Target, a glycosyl hydrolase family 32 C-terminal domain-containing protein from Tetragenococcus halophilus: MSIEDRNYIAFKIAANNVTPFDLFFTNEEGESLQFSYSSEKQGLFFSRKNTAYQISGEGDSSMEESDVLAIDTKKALSVQIFLDRSSIEIFINENETITSTFYVQKSFSLLQLNSQTEHLLEDLALGNIE

Starting minibinder, 76 residues: LPEPLDRIILRLRRDGRPMPRIIFVPASMSLAEKEAIAERETDRAVDDGYEVEGVKLAAANGNPYPFPFPPRKPRR

Predicted complex (target, then binder):
């Protein structure tokens, strides 16, 4: 699968089925963007720490990771992601946003999911925005 | 235009815990390319310390596109 300029990714997770996951956009250089739900943190977050752009001062999560967005896992989770060459916008339940910029050596080429089940994501759609 | 996706499912285990990894690929991608990706990502998982219990390819299920096309950013 190829992730090109101005990609759109969308999915849902059923109510009471929001279990820990990591969604990665990866490239052949080994860089990645990460969008995750952490039960330990009780929320959603985005990380760019595995990209070529590094902020001085190790471990500064405000520069490499988003703030954690708390969510109610008794409700369904609806996610829409707009990804281009240097920015990502993540819309959660059509009322919350996580945004970031990033700098990578190559465009992302794969979408990968670590999850507790094989079928966590429902209604998965991937396309280009023109 | 939404793209039908197949899923390459790596059935991984680490420290006795199952940890599936799903790689999404275009359904139109050749079987040879899907097999190459599966082999490469399996090798990476082994190098990272995972045990591999199996690898399978699940065909696209034909789910309807869940959002308006072309997609629009939600408004508040």
């Amino acid at each position: 699968m190829s992730i090109e300029d101005r990609n759109y990714i969308a999915f849902k997770i059923a109510a009471n089925n929001v279990t820990p996951f990591d969604l990665f956009f990866t490239n052949e250089e080994g860089e990645s963007l990460q969008f995750s739900y952490s039960s330990e943190k009780q929320g959603l977050f985005f990380s760019r720490k595995n990209t070529a752009y590094q902020i001085s001062g190790e471990g500064d999560s405000s520069m490499e990771e988003s703030d954690v967005l708390a969510i109610d896992t008794k409700k369904a989770l609806s996610v829409q992601i707009f990804l281009d060459r240097s920015s990502i916008e993540i819309f959660i339940n059509e009322n919350e946003t996580i945004t970031s910029t990033f700098y990578v050596q190559k465009s992302f080429s794969l979408l990968q999911l670590n999850s507790q089940t094989e079928h966590l994501l429902e209604d998965l759609a991937l396309g280009n925005i023109e | 235009l939404p793209e039908p996706l197949d899923r390459i499912i790596l059935r991984l285990r680490r420290d006795g815990r199952p940890m599936p990894r799903i790689i999404f690929v275009p359904a139109s991608m050749s079987l040879a390319e899907k097999e190459a990706i599966a082999e490469r990502e399996t090798d990476r998982a082994v190098d990272d310390g995972y045990e591999v219990e199996g690898v399978k390819l699940a065909a696209a299920n034909g789910n309807p596109y869940p959002f308006p096309f072309p997609p629009r950013k939600p408004r508040r």

The site centred on the target's strand from Leu110 to Ser115, the loop following it, and Leu124 and Leu126. Binder strand 2 paired with the target strand through backbone hydrogen bonds from Pro20, Ile22 and Phe24, while binder strand 1 reached target Glu118, His119, Leu124 and Leu126. All structures and effects on binding reported here were computed, not measured.

## Round 1: F24E

In silico, the F24E variant's affinity declined sharply relative to the parent sequence. Binder Phe24 had rested against target Leu111, Leu113 and Leu124, and with glutamate no reliable complex emerged. Burying a charge among leucines was probably too costly.

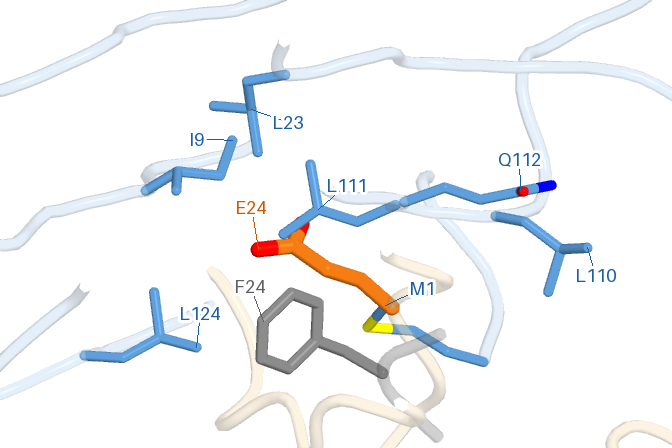
F24E overlaid on the parent pose, with the old side chain gray, the new one orange, and target residues including Leu111 and Leu124 blue. These views use one predicted model apiece and draw its polar contacts as dashes; the text counts only contacts that most of the models share.

## Round 2: F24I

F24I left the predicted interaction about as strong as before and was not kept. Isoleucine preserved the backbone bond and contacts with target Leu111 and Leu124, though not Leu113. The binder shifted and exchanged some other contacts, but a bulky aliphatic group apparently could replace the ring.

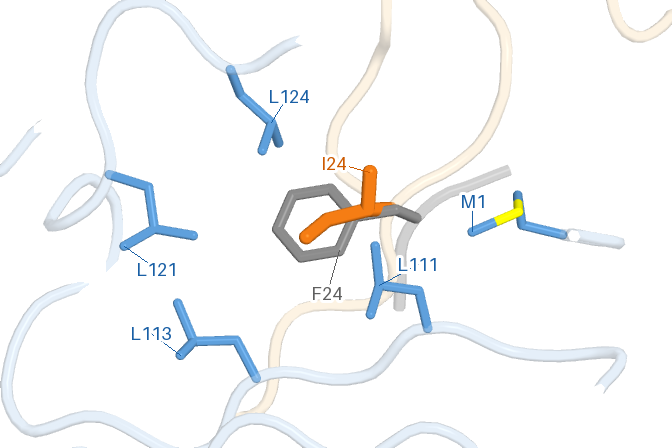
F24I beside target Leu111, Leu113 and Leu124.

## Round 3: F24S

By the model's reckoning, the F24S variant was a far weaker binder than the parent sequence. It could not be placed on the target with confidence. Small, polar serine presumably offered little to the leucines that phenylalanine had covered.

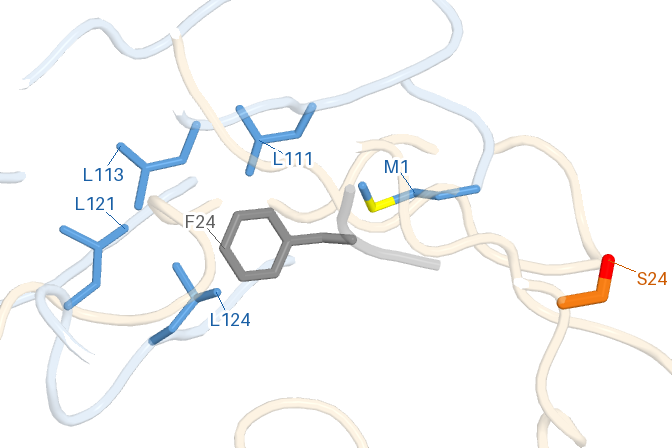
F24S overlaid on the parent pose, near target Leu111, Leu113 and Leu124.

## Round 4: F24A

Following F24A, predicted binding was reduced. In a shifted pose, alanine held its backbone bond and packing with target Leu111 but reached neither Leu113 nor Leu124. The position thus appeared to need bulk as well as hydrophobicity.

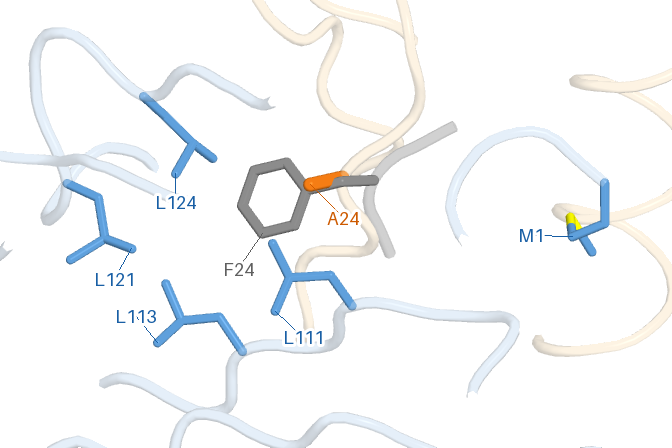
F24A with target Leu111, Leu113 and Leu124.

## Round 5: R21P

With R21P, the modelled binder gripped the target far less well. Binder Arg21 had hydrogen-bonded to target Asn114, whereas proline only grazed Leu113 and Asn114, and the pose moved. Proline cannot donate a hydrogen bond and may also have distorted strand 2.

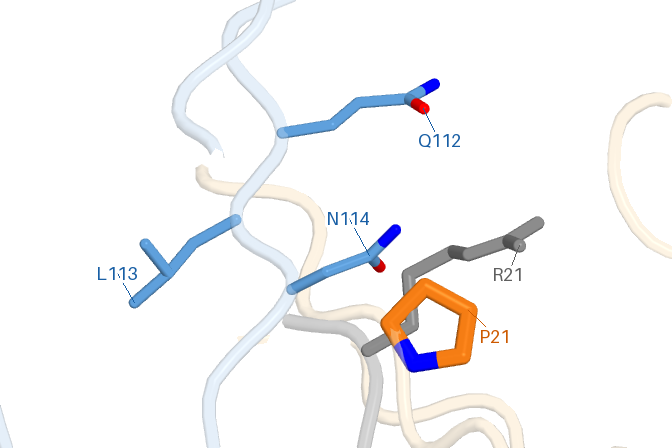
R21P opposite target Gln112, Leu113 and Asn114.

## Round 6: P71L

When P71L was introduced, computed binding stayed about the same, and the parent sequence was retained. Pro71, in a binder loop, had lightly touched target Ile129. The pose shifted and leucine found no lasting partner, suggesting a peripheral position.

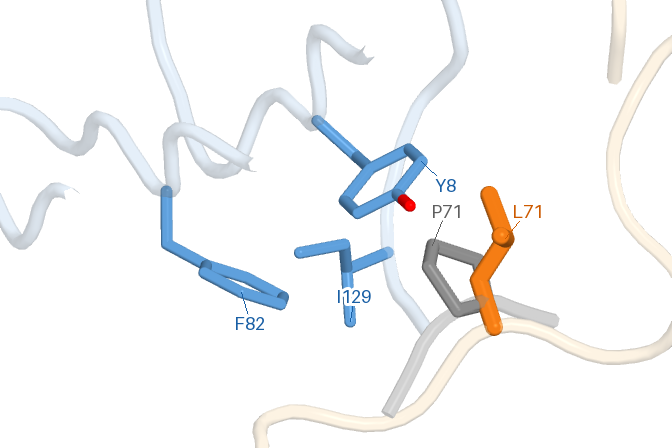
P71L near target Tyr8, Phe82 and Ile129.

## Round 7: R75H

In silico, the R75H variant's affinity was on par with the parent sequence, which stayed in place. Neither residue at this position in the binder's tail engaged the target steadily. A contact between binder Pro26 and target Met1 disappeared at no evident cost.

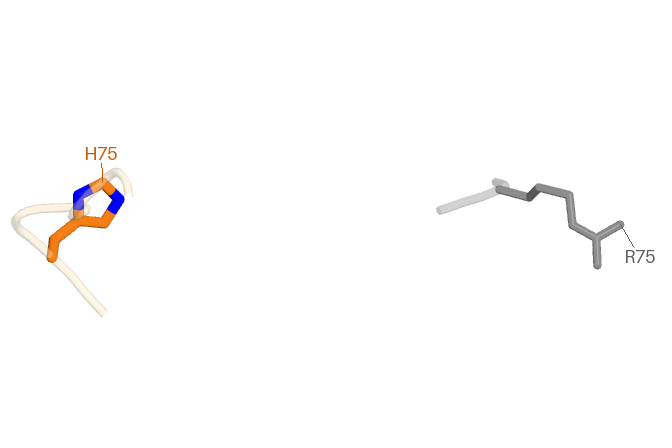
R75H with the old binder overlaid on the new pose and no target residue close enough to draw.

## Round 8: M19V

M19V strengthened the predicted interaction and entered the parent sequence. On binder strand 2, methionine had brushed target Ser115, and valine brushed Asn114 instead. These faint contacts did not explain the gain, although valine's preference for β-strands may have steadied the pairing segment.

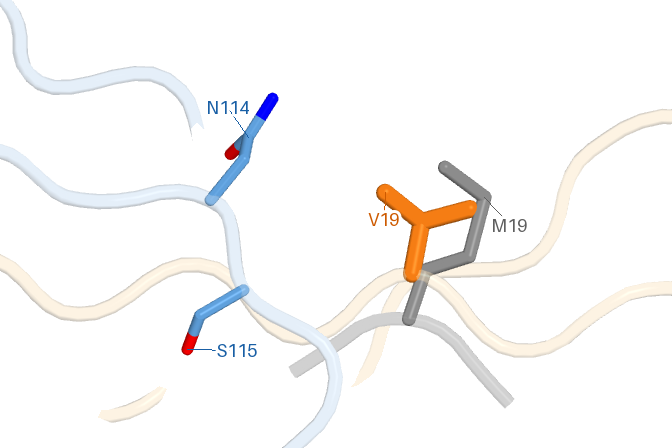
M19V beside target Asn114 and Ser115.

## Round 9: F24E

The model rated F24E, now in the Val19 background, a much weaker binder than the parent sequence. Replacing the ring that lay against three target leucines again left no dependable pose, consistent with a patch that disfavors charge.

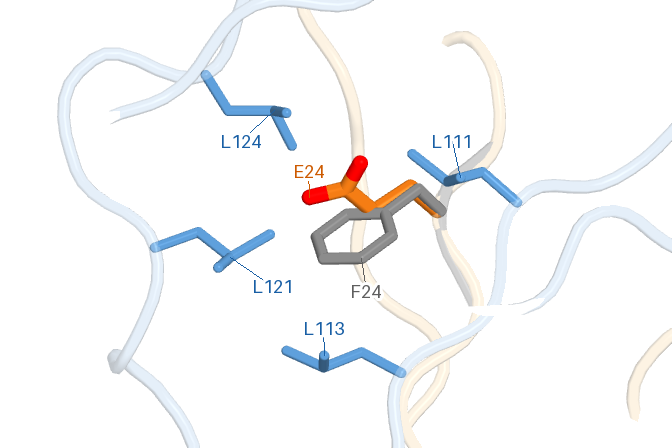
F24E overlaid on the parent pose, with target Leu111, Leu113, Leu121 and Leu124.

## Round 10: L1T

Following L1T, modelled binding was essentially unaltered, and the mutation was dropped. The binder's N-terminal leucine had no stable partner, and threonine merely skimmed target Leu126, Gly127 and Asn128. Binder Pro20 lost its backbone bond and packing with target Ser115, without a net penalty.

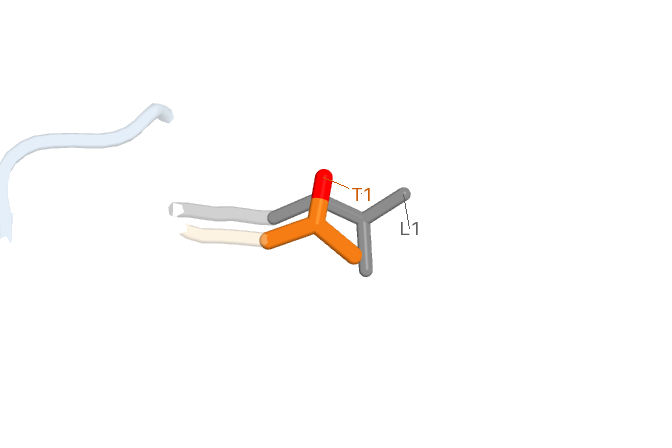
L1T, with no target residue near enough to show.

## Round 11: R7F

With R7F, the binder's predicted hold on the target loosened. Arg7, on binder strand 1, had hydrogen-bonded to target His119, while phenylalanine made no persistent contact. Added packing of binder Pro20 against target Thr117 and Glu118 apparently did not replace that polar link.

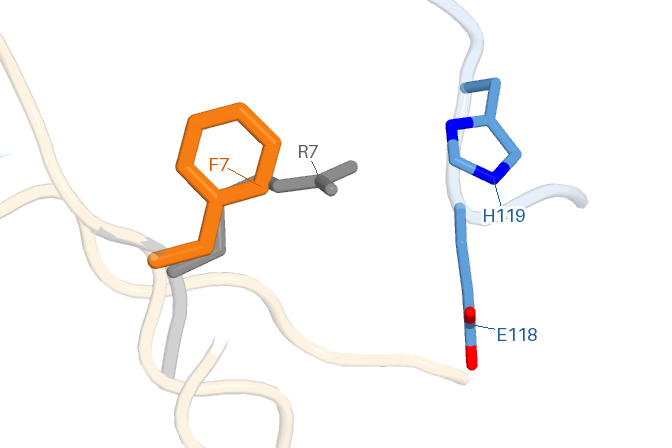
R7F near target Glu118 and His119.

## Round 12: P20N

When P20N was introduced, computed binding improved, and the mutation was carried forward. Proline had packed against target Ser115. Asparagine kept the backbone bond to that residue and added a hydrogen bond to the backbone of target Gln116. Binder Arg7 also gained a bond to the target's Glu118 backbone, and binder Val19 settled against Ser115. A small polar side chain probably suited the exposed backbone groups of this target loop.

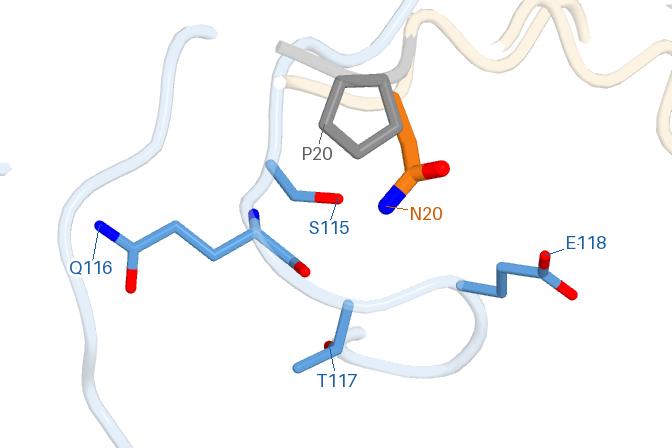
P20N alongside target Ser115, Gln116, Thr117 and Glu118.

## Round 13: E41Q

In silico, the E41Q variant's affinity fell below that of the parent sequence. Glu41, on binder helix 1, had hydrogen-bonded to target Gln112, but glutamine made only glancing contact with Leu110 and Gln112. Despite some gains elsewhere, binder Val19 lost its packing and Arg21 its bond to target Asn114. As the two side chains are similar in size, the carboxylate seemed to matter.

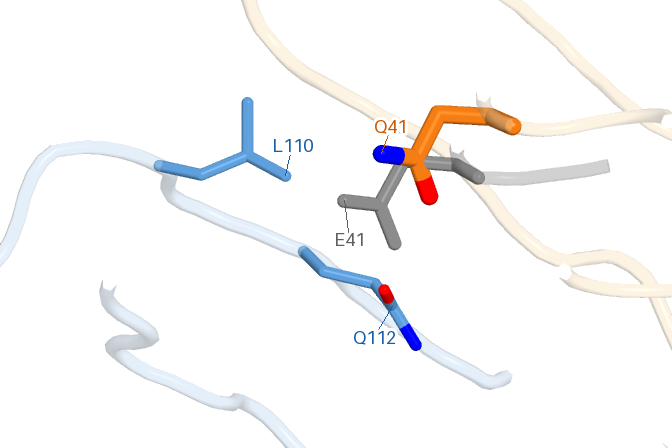
E41Q facing target Leu110 and Gln112.

## Round 14: E41D

E41D greatly weakened the predicted interaction. Aspartate kept the charge but lost the bond to target Gln112, probably because it is one methylene shorter. Binder Ile23 also parted from Gln112, and binder Arg44 lost its bond to the backbone of target Glu28. Together with E41Q, this suggested a need for both charge and reach.

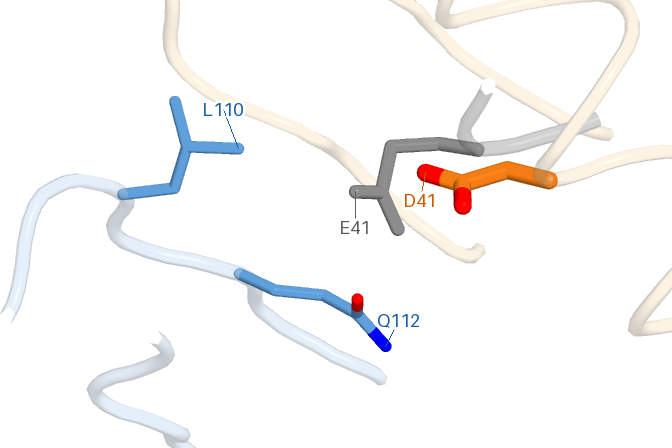
E41D with target Leu110 and Gln112.

## Round 15: N20F

By the model's reckoning, the N20F variant bound more weakly than the parent sequence. Phenylalanine maintained the strand pairing and lay against target Gln116, Thr117 and Glu118, but gave up the hydrogen bond to Gln116. Binder Arg7 lost its bond to Glu118, and binder Val19 its packing. This loop appeared to reward hydrogen bonding over added nonpolar surface.

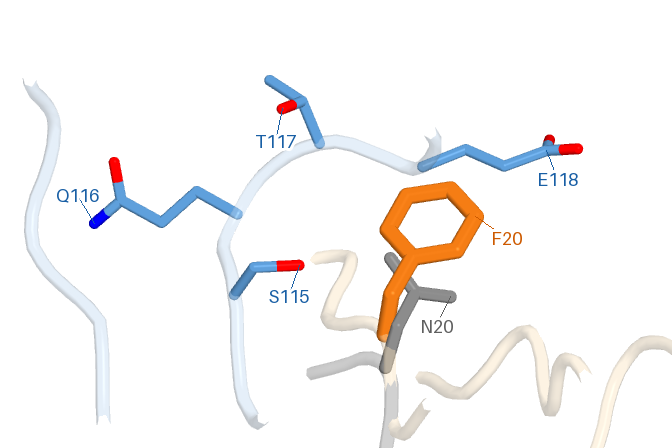
N20F beside target Ser115, Gln116, Thr117 and Glu118.

## Round 16: R21Y

Following R21Y, predicted binding was severely reduced. Tyrosine traded arginine's hydrogen bond with target Asn114 for one with Gln112 and packed against both, while binder Arg44 lost its bond to target Glu28. The contacts did not readily explain so large a drop. Loss of arginine's charge or flexibility, shared with R21P, may have contributed.

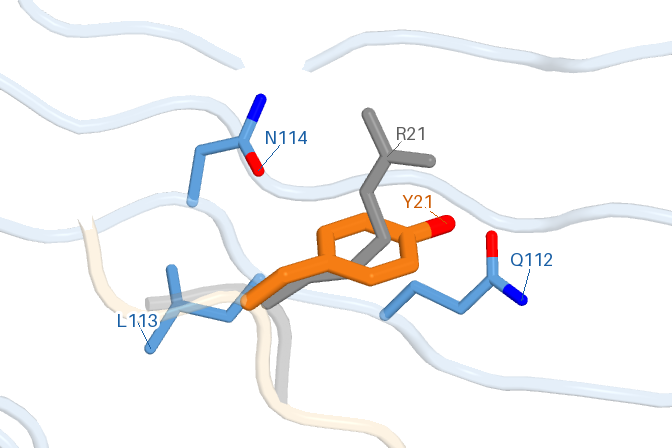
R21Y opposite target Gln112, Leu113 and Asn114.

## Round 17: A58R

With A58R, the modelled binder gripped the target about as well as before, so alanine was retained. Ala58, on binder strand 3, had made no steady contact, whereas arginine formed a salt bridge with target Glu118. The cost of desolvating and ordering the long side chain may have cancelled the benefit.

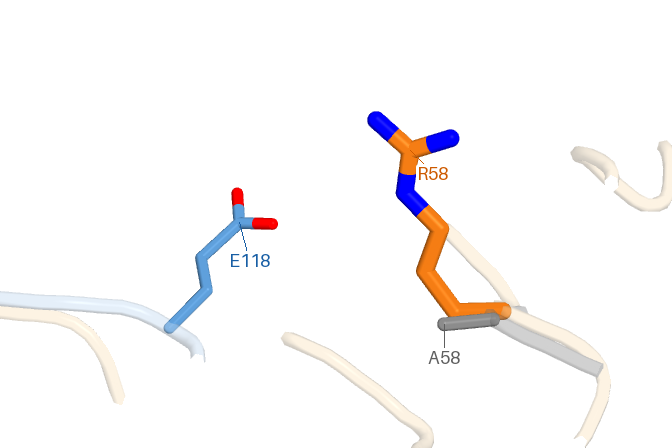
A58R near target Glu118.

## Round 18: A45L

When A45L was introduced, predicted binding improved, and the mutation was kept. Neither residue at this position on binder helix 1 touched the target consistently. However, binder Arg21 gained packing against the target's Phe24 and Gln112, plus a hydrogen bond to Gln112. Leucine may have acted indirectly by helping to position that arginine.

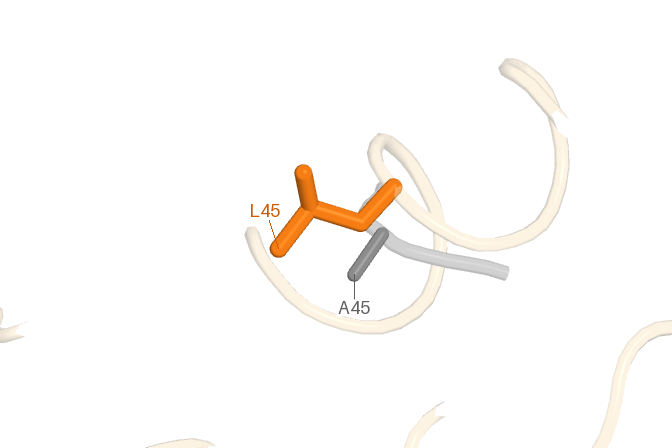
A45L, with no target residue within drawing range.

## The resulting design and the target's preferences

The best design combined M19V, P20N and A45L. It was predicted to bind far better than the starting sequence, through a confidently modelled interface.

Final sequence: LPEPLDRIILRLRRDGRPVNRIIFVPASMSLAEKEAIAERETDRLVDDGYEVEGVKLAAANGNPYPFPFPPRKPRR

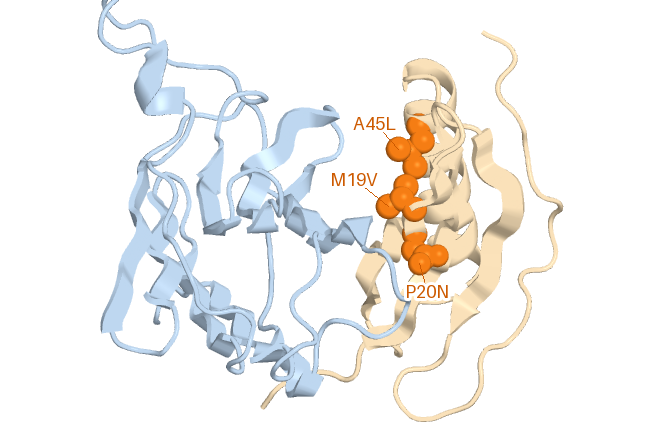
The final complex, with the target pale blue, the binder pale orange and the side chains changed by M19V, P20N and A45L as orange spheres.

The predictions favored a binder strand paired with target Leu111, Leu113 and Ser115, with different chemistry at each end. At the leucine-rich end, binder position 24 needed a bulky hydrophobic residue, phenylalanine or isoleucine, and binder Leu5, Ile22, Ile23 and Ile37 also covered target leucines. Toward the target loop, hydrogen bonds were preferred, from binder Asn20 to the Gln116 backbone and from binder Arg7 to Glu118 and His119. In between, target Gln112 and Asn114 were best served by the binder's long, charged Arg21 and Glu41. Binder Val19 and Leu45 helped, possibly by supporting this arrangement.

The predictions gave little reason to alter the binder's termini or add a salt bridge from position 58. They argued against small or charged residues at binder position 24, aromatic replacements at 7, 20 and 21, proline at 21, and shortening or neutralizing Glu41.